# Fitting a helical minibinder to bis(5'-nucleosyl)-tetraphosphatase

The surface this binder covers is largely helical, with aromatic and methionine side chains set among polar and charged ones. It belongs to the symmetrical bis(5'-nucleosyl)-tetraphosphatase of Eubacteriales, and the 64-residue binder lays two helices and their connecting loop across it. All structures here are predicted, and all outcomes are computed from them rather than measured.

Target: MDERYLEIQTLLKKNLKKERYEHTLGVMYTAASLAMCHSANLHQAMLAGLLHDCGKYGTSKEQIERCKEKEISLTDAERMMPSLVHAKLGAYLAEYEYGIADDEILSAIRFHTTGRPEMTLLEKIIYIADYIEPGRREIPGLSAIRAAAFHNIDRAVALSAKGTIEYLNTAGKPIDAMTIETYAYYKKEETK

Starting binder: DEEVEEELKNFIRQIRQALPMAVVALEERKSENPEEQLEDFLEFLEFEIKNFAKEVKKRRKKKR

Folding the sequences together gives this model.
């Protein structure tokens, strides 16, 4: 445990809006508890949680411009989906500006918005922690997802992916194909 | 002042919210060696508390 966390927190405070920074801390602490629960590496989970939104500042256009400046390729589909842009940018920034060499951490940041089929334990932890951290506004079913997260993380992933799809449909927003694939892969766990 | 007080409240709130989750994690955990991760987490919290306290002192001195 070292000054690395202080350096990261200092940069995040500078770059992120206050509410986003507080959310990020909530995710870090939630990821720590999930790691202790499921025997994942504590500091991998905390660093991935702390950095998961490090690319999420400025407008969607500004985030796309940062990708261009950093020579990060974006498909046309990615440009139309802000959640894909900041996750891809975040993985790049975590590696090259925050000094993360651990590919497991970078993958957890890269896929934290959509999940993916066959996620690693760390990827599941960050995906879930982002959904359930205590600062989240109350929504139907959140208590059940929080309980599932500490008992059966695959079920928690299924419930969270379902909740994301339902929210985006109700909001009239596009749903990324990977989010649909995540739910399809994990949905058999819903009833367990 | 007001900004320092808000940061203090937010820091305390984060700790207050983290501890119940850690309790649930220990209760649900099936690991053979739960104490090592708990010790590591507690060391992290100690580090965070000490460094936050230093930051508060620095900022009050600058504003005096």
């Amino acid at each position: 445990m070292d000054e690395r966390y202080l350096e990261i927190q200092t940069l995040l405070k500078k770059n992120l809006k206050k509410e986003r920074y507080e959310h990020t801390l909530g995710v870090m602490y939630t990821a720590a508890s999930l790691a202790m629960c499921h025997s994942a590496n504590l500091h991998q989970a905390m660093l991935a949680g702390l950095l998961h939104d490090c690319g999420k500042y400025g407008t969607s256009k500004e985030q796309i411009e940062r990708c261009k400046e950093k020579e990060i390729s974006l498909t046309d589909a990615e440009r139309m989906m802000p959640s894909l842009v900041h996750a891809k940018l975040g993985a790049y920034l975590a590696e090259y500006e925050y000094g993360i060499a651990d590919d497991e951490i970078l993958s957890a940041i890269r896929f934290h918005t959509t999940g993916r089929p066959e996620m690693t334990l760390l990827e599941k932890i960050i995906y879930i922690a982002d959904y359930i951290e205590p600062g989240r506004r109350e929504i139907p079913g959140l208590s059940a997802i929080r309980a599932a997260a500490f008992h059966n993380i695959d079920r928690a992933v299924a419930l969270s992916a379902k909740g994301t799809i339902e929210y985006l449909n109700t909001a009239g927003k596009p749903i990324d194909a990977m989010t649909i694939e995540t739910y399809a892969y994990y949905k058999k766990e819903e009833t367990k | 002042d007001e900004e320092v007080e808000e940061e203090l409240k937010n820091f305390i709130r984060q700790i207050r919210q983290a501890l119940p989750m850690a309790v649930v994690a220990l209760e649900e955990r099936k690991s053979e060696n739960p104490e090592e991760q708990l010790e590591d987490f507690l060391e992290f919290l100690e580090f965070e508390i000490k460094n936050f306290a230093k930051e508060v002192k620095k900022r009050r001195k600058k504003k005096r």

Each candidate is built on the running best, initially the starting binder. Residues belong to the binder unless marked as the target's.

## 1. F41M

F41, in helix 2, rests against target Y29, A32 and M36. The methionine variant is predicted to perform far worse than the running best. It has no reliable bound position, suggesting that a flexible chain cannot replace the broad ring on this hydrophobic patch.

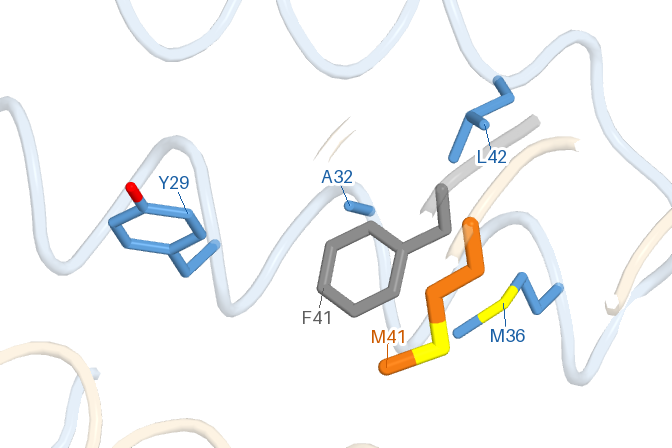
F41M beside target Y29, A32, M36 and L42, with the old side chain gray, the new one orange and target residues blue. Here and below, any dashes link polar atoms that lie close in one sampled model; the text counts only contacts that most of the models share.

## 2. E6L/Q14T/K30A/F47L

Q14, in helix 1, hydrogen-bonds to target E22 and the backbone of E22 and G26, and touches L25 and Y29. E6 grazes target K18, K30 grazes C37, and F47 meets M1 and D2. These changes greatly hurt predicted binding, leaving the placement uncertain. Threonine may be too short for Q14's bonds, though that change is not isolated.

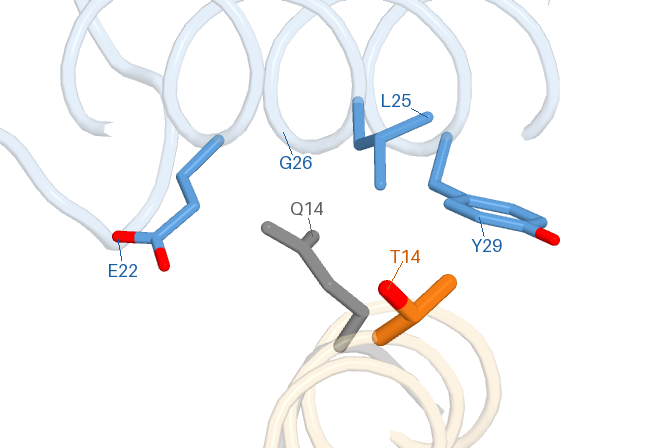
Q14T with target E22, L25, G26 and Y29.

## 3. R29W

Loop residue R29 hydrogen-bonds to the target M36 backbone and leans on C37. R29W on the target: probable large impairment. Tryptophan only brushes target C37, and Q37 loses its packing on target M36. New hydrogen bonds from E28 and Q37 apparently cannot compensate.

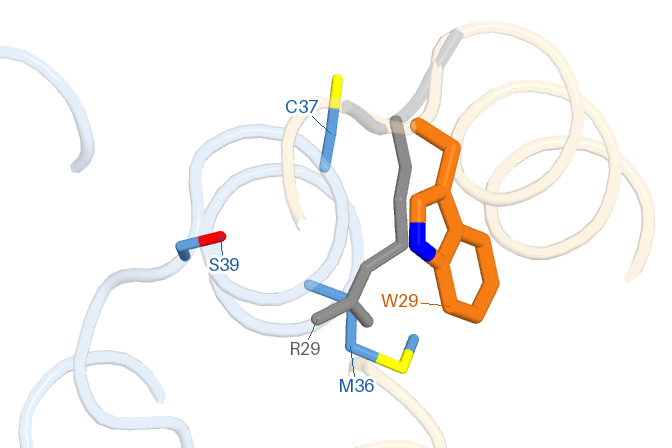
R29W with target M36, C37 and S39.

## 4. E6Y/Q17E/E48D/N51Q

In helix 1, E6 skims target K18 and Q17 touches P134; in helix 2, E48 hydrogen-bonds to target Q9 and N51 skims L6. Together, the changes yield a much looser predicted binder. No dependable complex emerges. Aspartate might fall short of target Q9, but any change could be responsible.

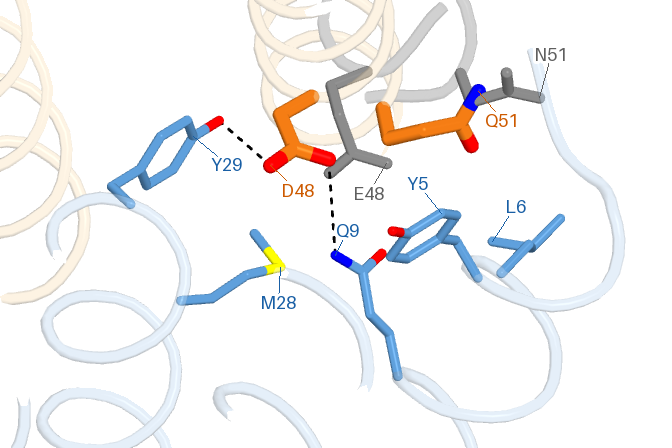
E48D/N51Q with target Y5, L6, Q9, M28 and Y29.

## 5. A18Y/A25W/R29F/L38F

A18 sits against target Y29, and A25 against S33, C37 and F150. R29 bonds to the target M36 backbone, while L38 lightly touches M36. Engineered into the running best, these aromatics sharply loosen modelled binding. The binder finds no clear position, perhaps because rings cannot fit where alanines did.

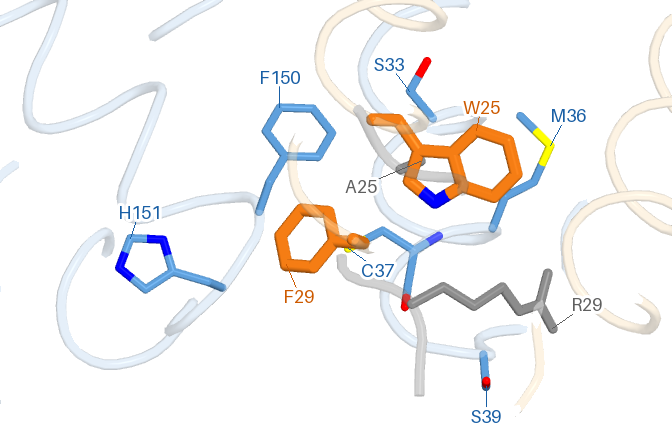
A25W/R29F with target S33, M36, C37, S39, F150 and H151.

## 6. A25V/L45F/F47M/E48R

A25 nestles by target S33, C37 and F150. Along helix 2, L45 touches target Y29, F47 touches M1 and D2, and E48 bonds to Q9. This variant fares far worse than the running best in prediction. With no trustworthy placement, crowding and charge reversal cannot be told apart.

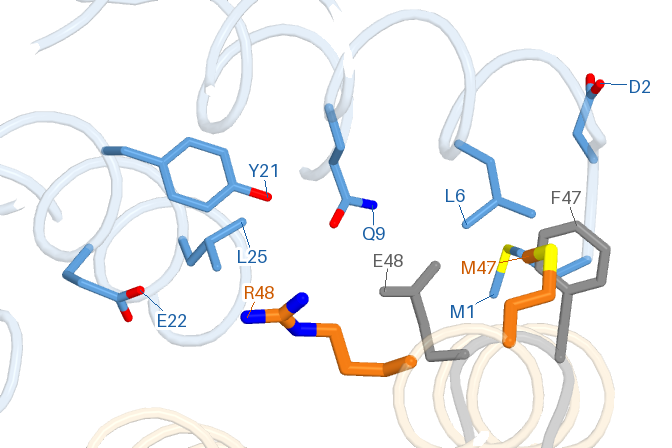
F47M/E48R with target M1, D2, L6, Q9, Y21, E22 and L25.

## 7. L45F

L45 lies against target Y29, as do Q14, A18, F41 and F44. The change severely hurts predicted binding, and the complex is unresolved. Space around this tyrosine is probably too tight for another ring. L45F alone could account for candidate 6.

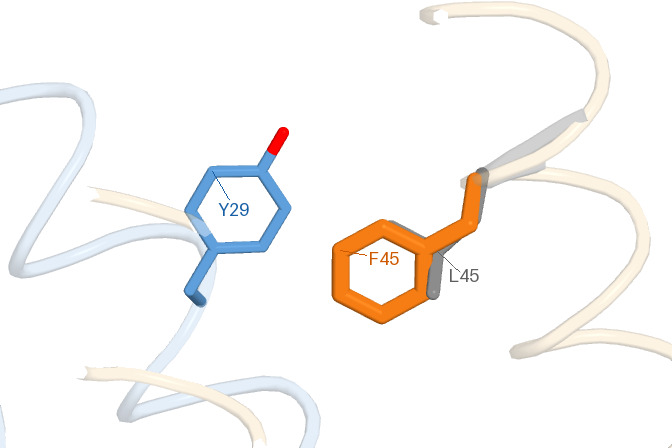
L45F with target Y29.

## 8. Q14N/R29E/Q37D/E48R

All four original residues make hydrogen bonds: Q14 to target E22 and G26, R29 to the M36 backbone, Q37 to the A40 backbone, and E48 to Q9. The computed verdict is a probable large impairment, without a credible bound arrangement. Altered reach and charge may break several bonds together.

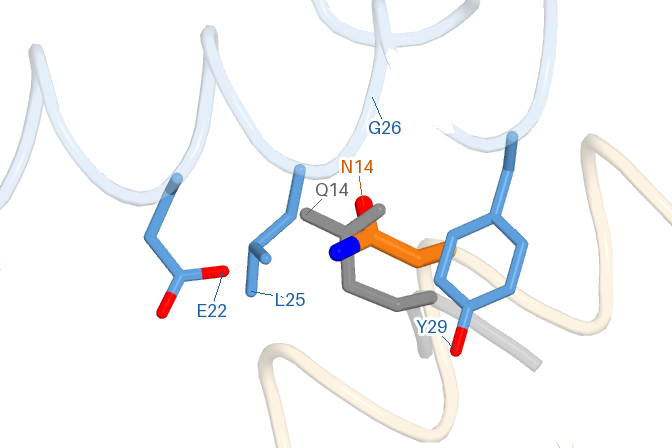
Q14N, laid onto the earlier design's pose, with target E22, L25, G26 and Y29.

## 9. A25S

A25, late in helix 1, fits against target S33, C37 and F150. Serine here yields a far looser predicted binder. It keeps those neighbors and adds target M36, so lost contacts are no explanation. Burying a hydroxyl without a partner may be the cost.

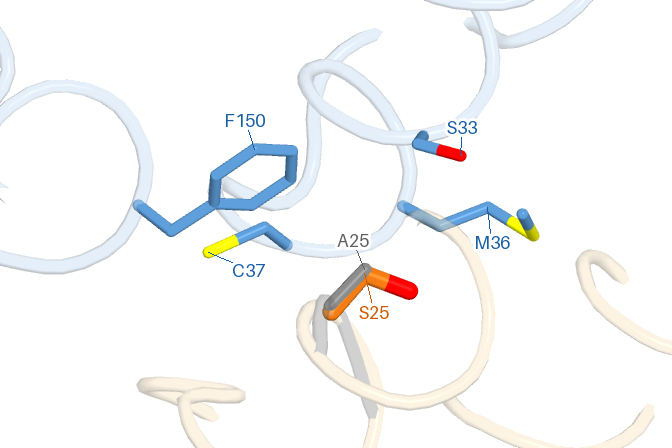
A25S with target S33, M36, C37 and F150.

## 10. R13M/E28W/F44K/F47L

R13 forms a salt bridge with target E22, and E28 touches F150. F44 spans target M1, Y5, M28, Y29 and M46, while F47 meets M1 and D2. These changes drastically loosen modelled binding, and no convincing complex forms. Lysine in F44's hydrophobic site is one suspect, the removed salt bridge another.

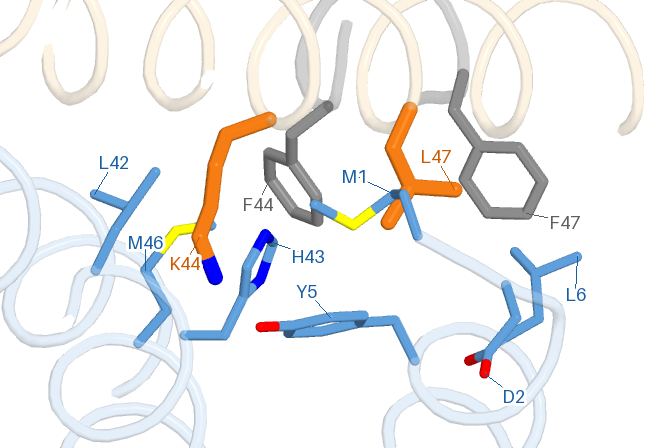
F44K/F47L, laid onto the earlier design's pose, with target M1, D2, Y5, L6, L42, H43 and M46.

## 11. E6Q/A18M/F44I/L45I

E6 lies at the rim near target K18; A18, F44 and L45 surround target Y29. The variant is predicted to perform far worse than the running best. M18 still meets target Y29, but I44 moves to A32 and L42, while Q6 and I45 lack steady contacts. Q14 loses bonds to target E22 and G26. Despite a new salt bridge from E55 to target K13, the binder seems to have slipped into a poorer fit.

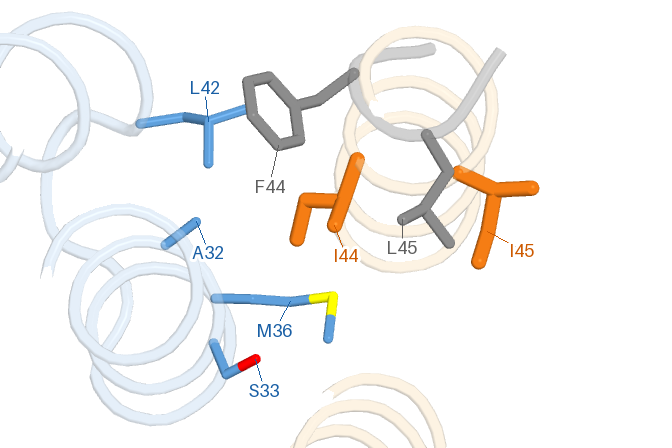
F44I/L45I, with the old binder laid onto the new pose, beside target A32, S33, M36 and L42.

## 12. A22M/Q37L/L45K/E48A

A22 bonds through its backbone to target S33. Q37 touches target M36 and bonds to the A40 backbone, L45 meets Y29, and E48 bonds to Q9. The combination badly hurts predicted binding and leaves the docking doubtful. L37 and A48 cannot make side-chain hydrogen bonds, which may contribute.

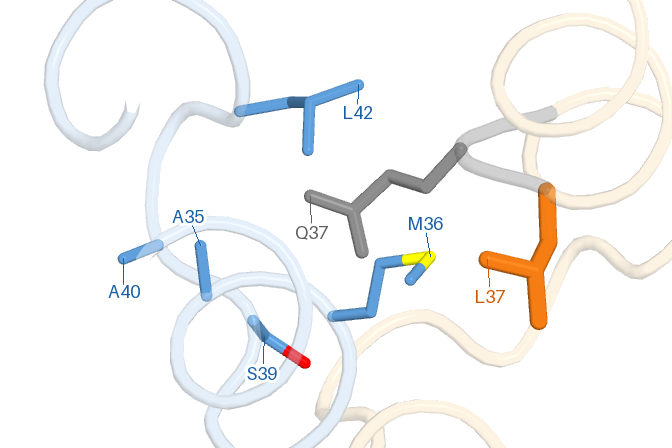
Q37L, laid onto the earlier design's pose, with target A35, M36, S39, A40 and L42.

## 13. F47W

F47 covers M1 and D2 at the target's N-terminus. F47W in the model: probable large impairment. Tryptophan contacts target Y5 and L6 instead; E48 gains a bond to target Y29 while Q14 loses its packing there. The larger ring may disturb how both helices sit.

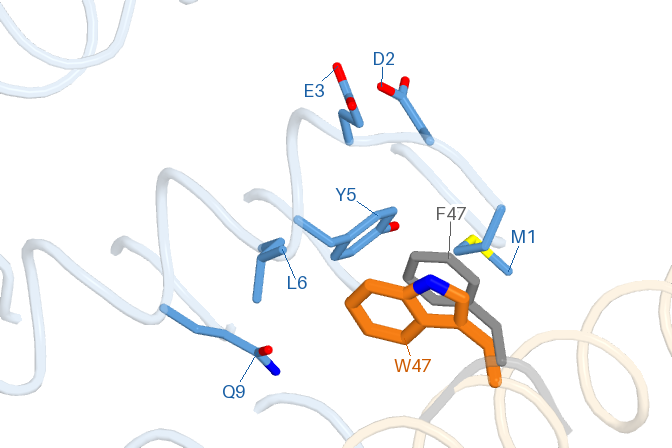
F47W with target M1, D2, E3, Y5, L6 and Q9.

## 14. E6A

E6, early in helix 1, makes only glancing contact with target K18. Alanine yields a looser predicted binder. The faint contact persists, but Q14 loses a hydrogen bond to target E22. Attraction between glutamate and lysine may help position this end of the helix.

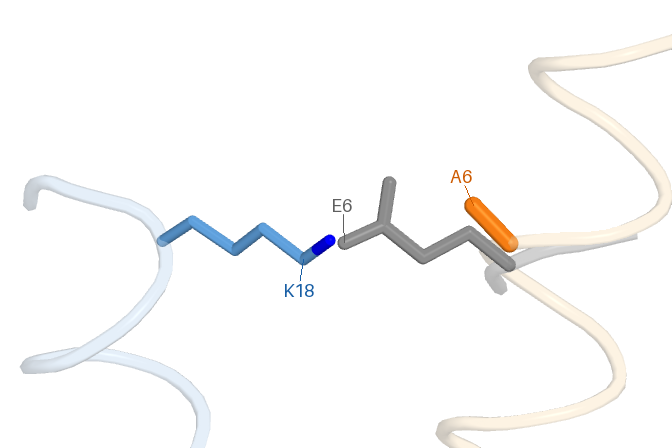
E6A with target K18.

## 15. E48Q

E48, in helix 2, hydrogen-bonds to target Q9. Engineered into the running best, glutamine tightens predicted binding, and this candidate becomes the running best. The bond survives, so contacts alone do not explain the gain. A neutral amide of equal reach may be cheaper to shield from water. The earlier aspartate, arginine and alanine, all tested alongside other changes, did not preserve that reach.

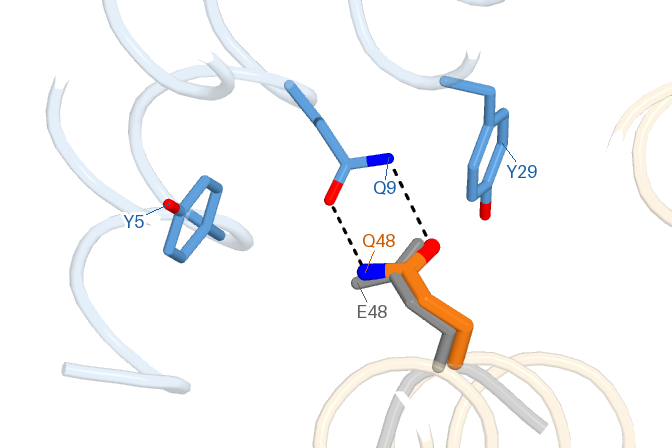
E48Q with target Y5, Q9 and Y29.

## 16. N10V

N10, in helix 1, lies against target E22. The valine variant performs worse in prediction than the running best, which carries E48Q. V10 still touches target E22, but Q14 loses a bond to it and R29 loses contact with target C37. A branched, nonpolar side chain may suit this charged neighborhood poorly.

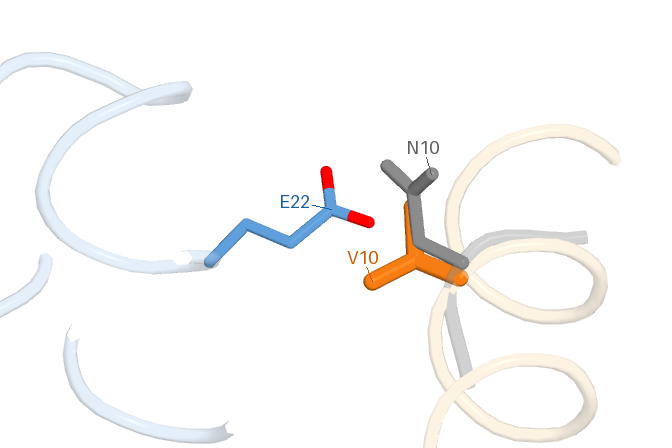
N10V with target E22.

## 17. E7D/V24I/E28R/P34T

V24 and E28 both touch target F150, whereas E7 in helix 1 and P34 in helix 2 have no lasting target contact. These changes help predicted binding and are carried forward. D7 forms a salt bridge with target K18, I24 and R28 stay on F150, and T34 touches M36 and bonds to its backbone.

Nearby, K30 gains contact with target H38, S31 bonds to S39, and Q37 bonds to the L42 backbone. M21 and A25 leave target F150, and R29 leaves C37. New anchors at both ends of the interface probably outweigh these losses, though no single change can take the credit.

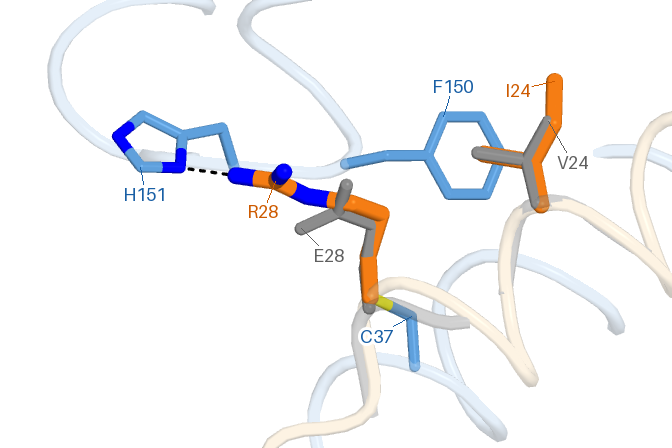
E28R/V24I with target C37, F150 and H151.

## What this target wants from a binder

The best design overall is E7D/V24I/E28R/P34T/E48Q, which has a confidently modelled interface and is predicted to bind better than the start.

Final binder: DEEVEEDLKNFIRQIRQALPMAVIALERRKSENTEEQLEDFLEFLEFQIKNFAKEVKKRRKKKR

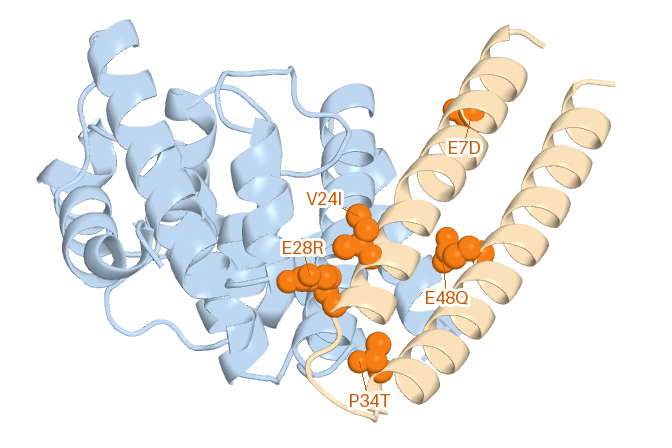
The whole final complex, with the target pale blue, the binder pale orange and side chains that differ from the start as orange spheres.

The predictions favor a closely fitted hydrophobic center around target Y29, A32 and M36. Single changes support phenylalanine at binder position 41, leucine at 45 and alanine at 25, with phenylalanine at 47 on the flank. A18 and F44 also appear worth keeping, although they were changed only in combinations.

Around this center, the predictions favor polar side chains of suitable reach: N10, R13 and Q14 at target E22, acidic residues at 6 and 7 facing target K18, and neutral Q48 at target Q9. At the loop end, the favored arrangement places I24 and R28 on target F150, with T34 and Q37 bonding to the target backbone.

The predictions argue against larger rings at 45 or 47, tryptophan at 29, a hydroxyl at 25, and nonpolar replacements at 6 or 10.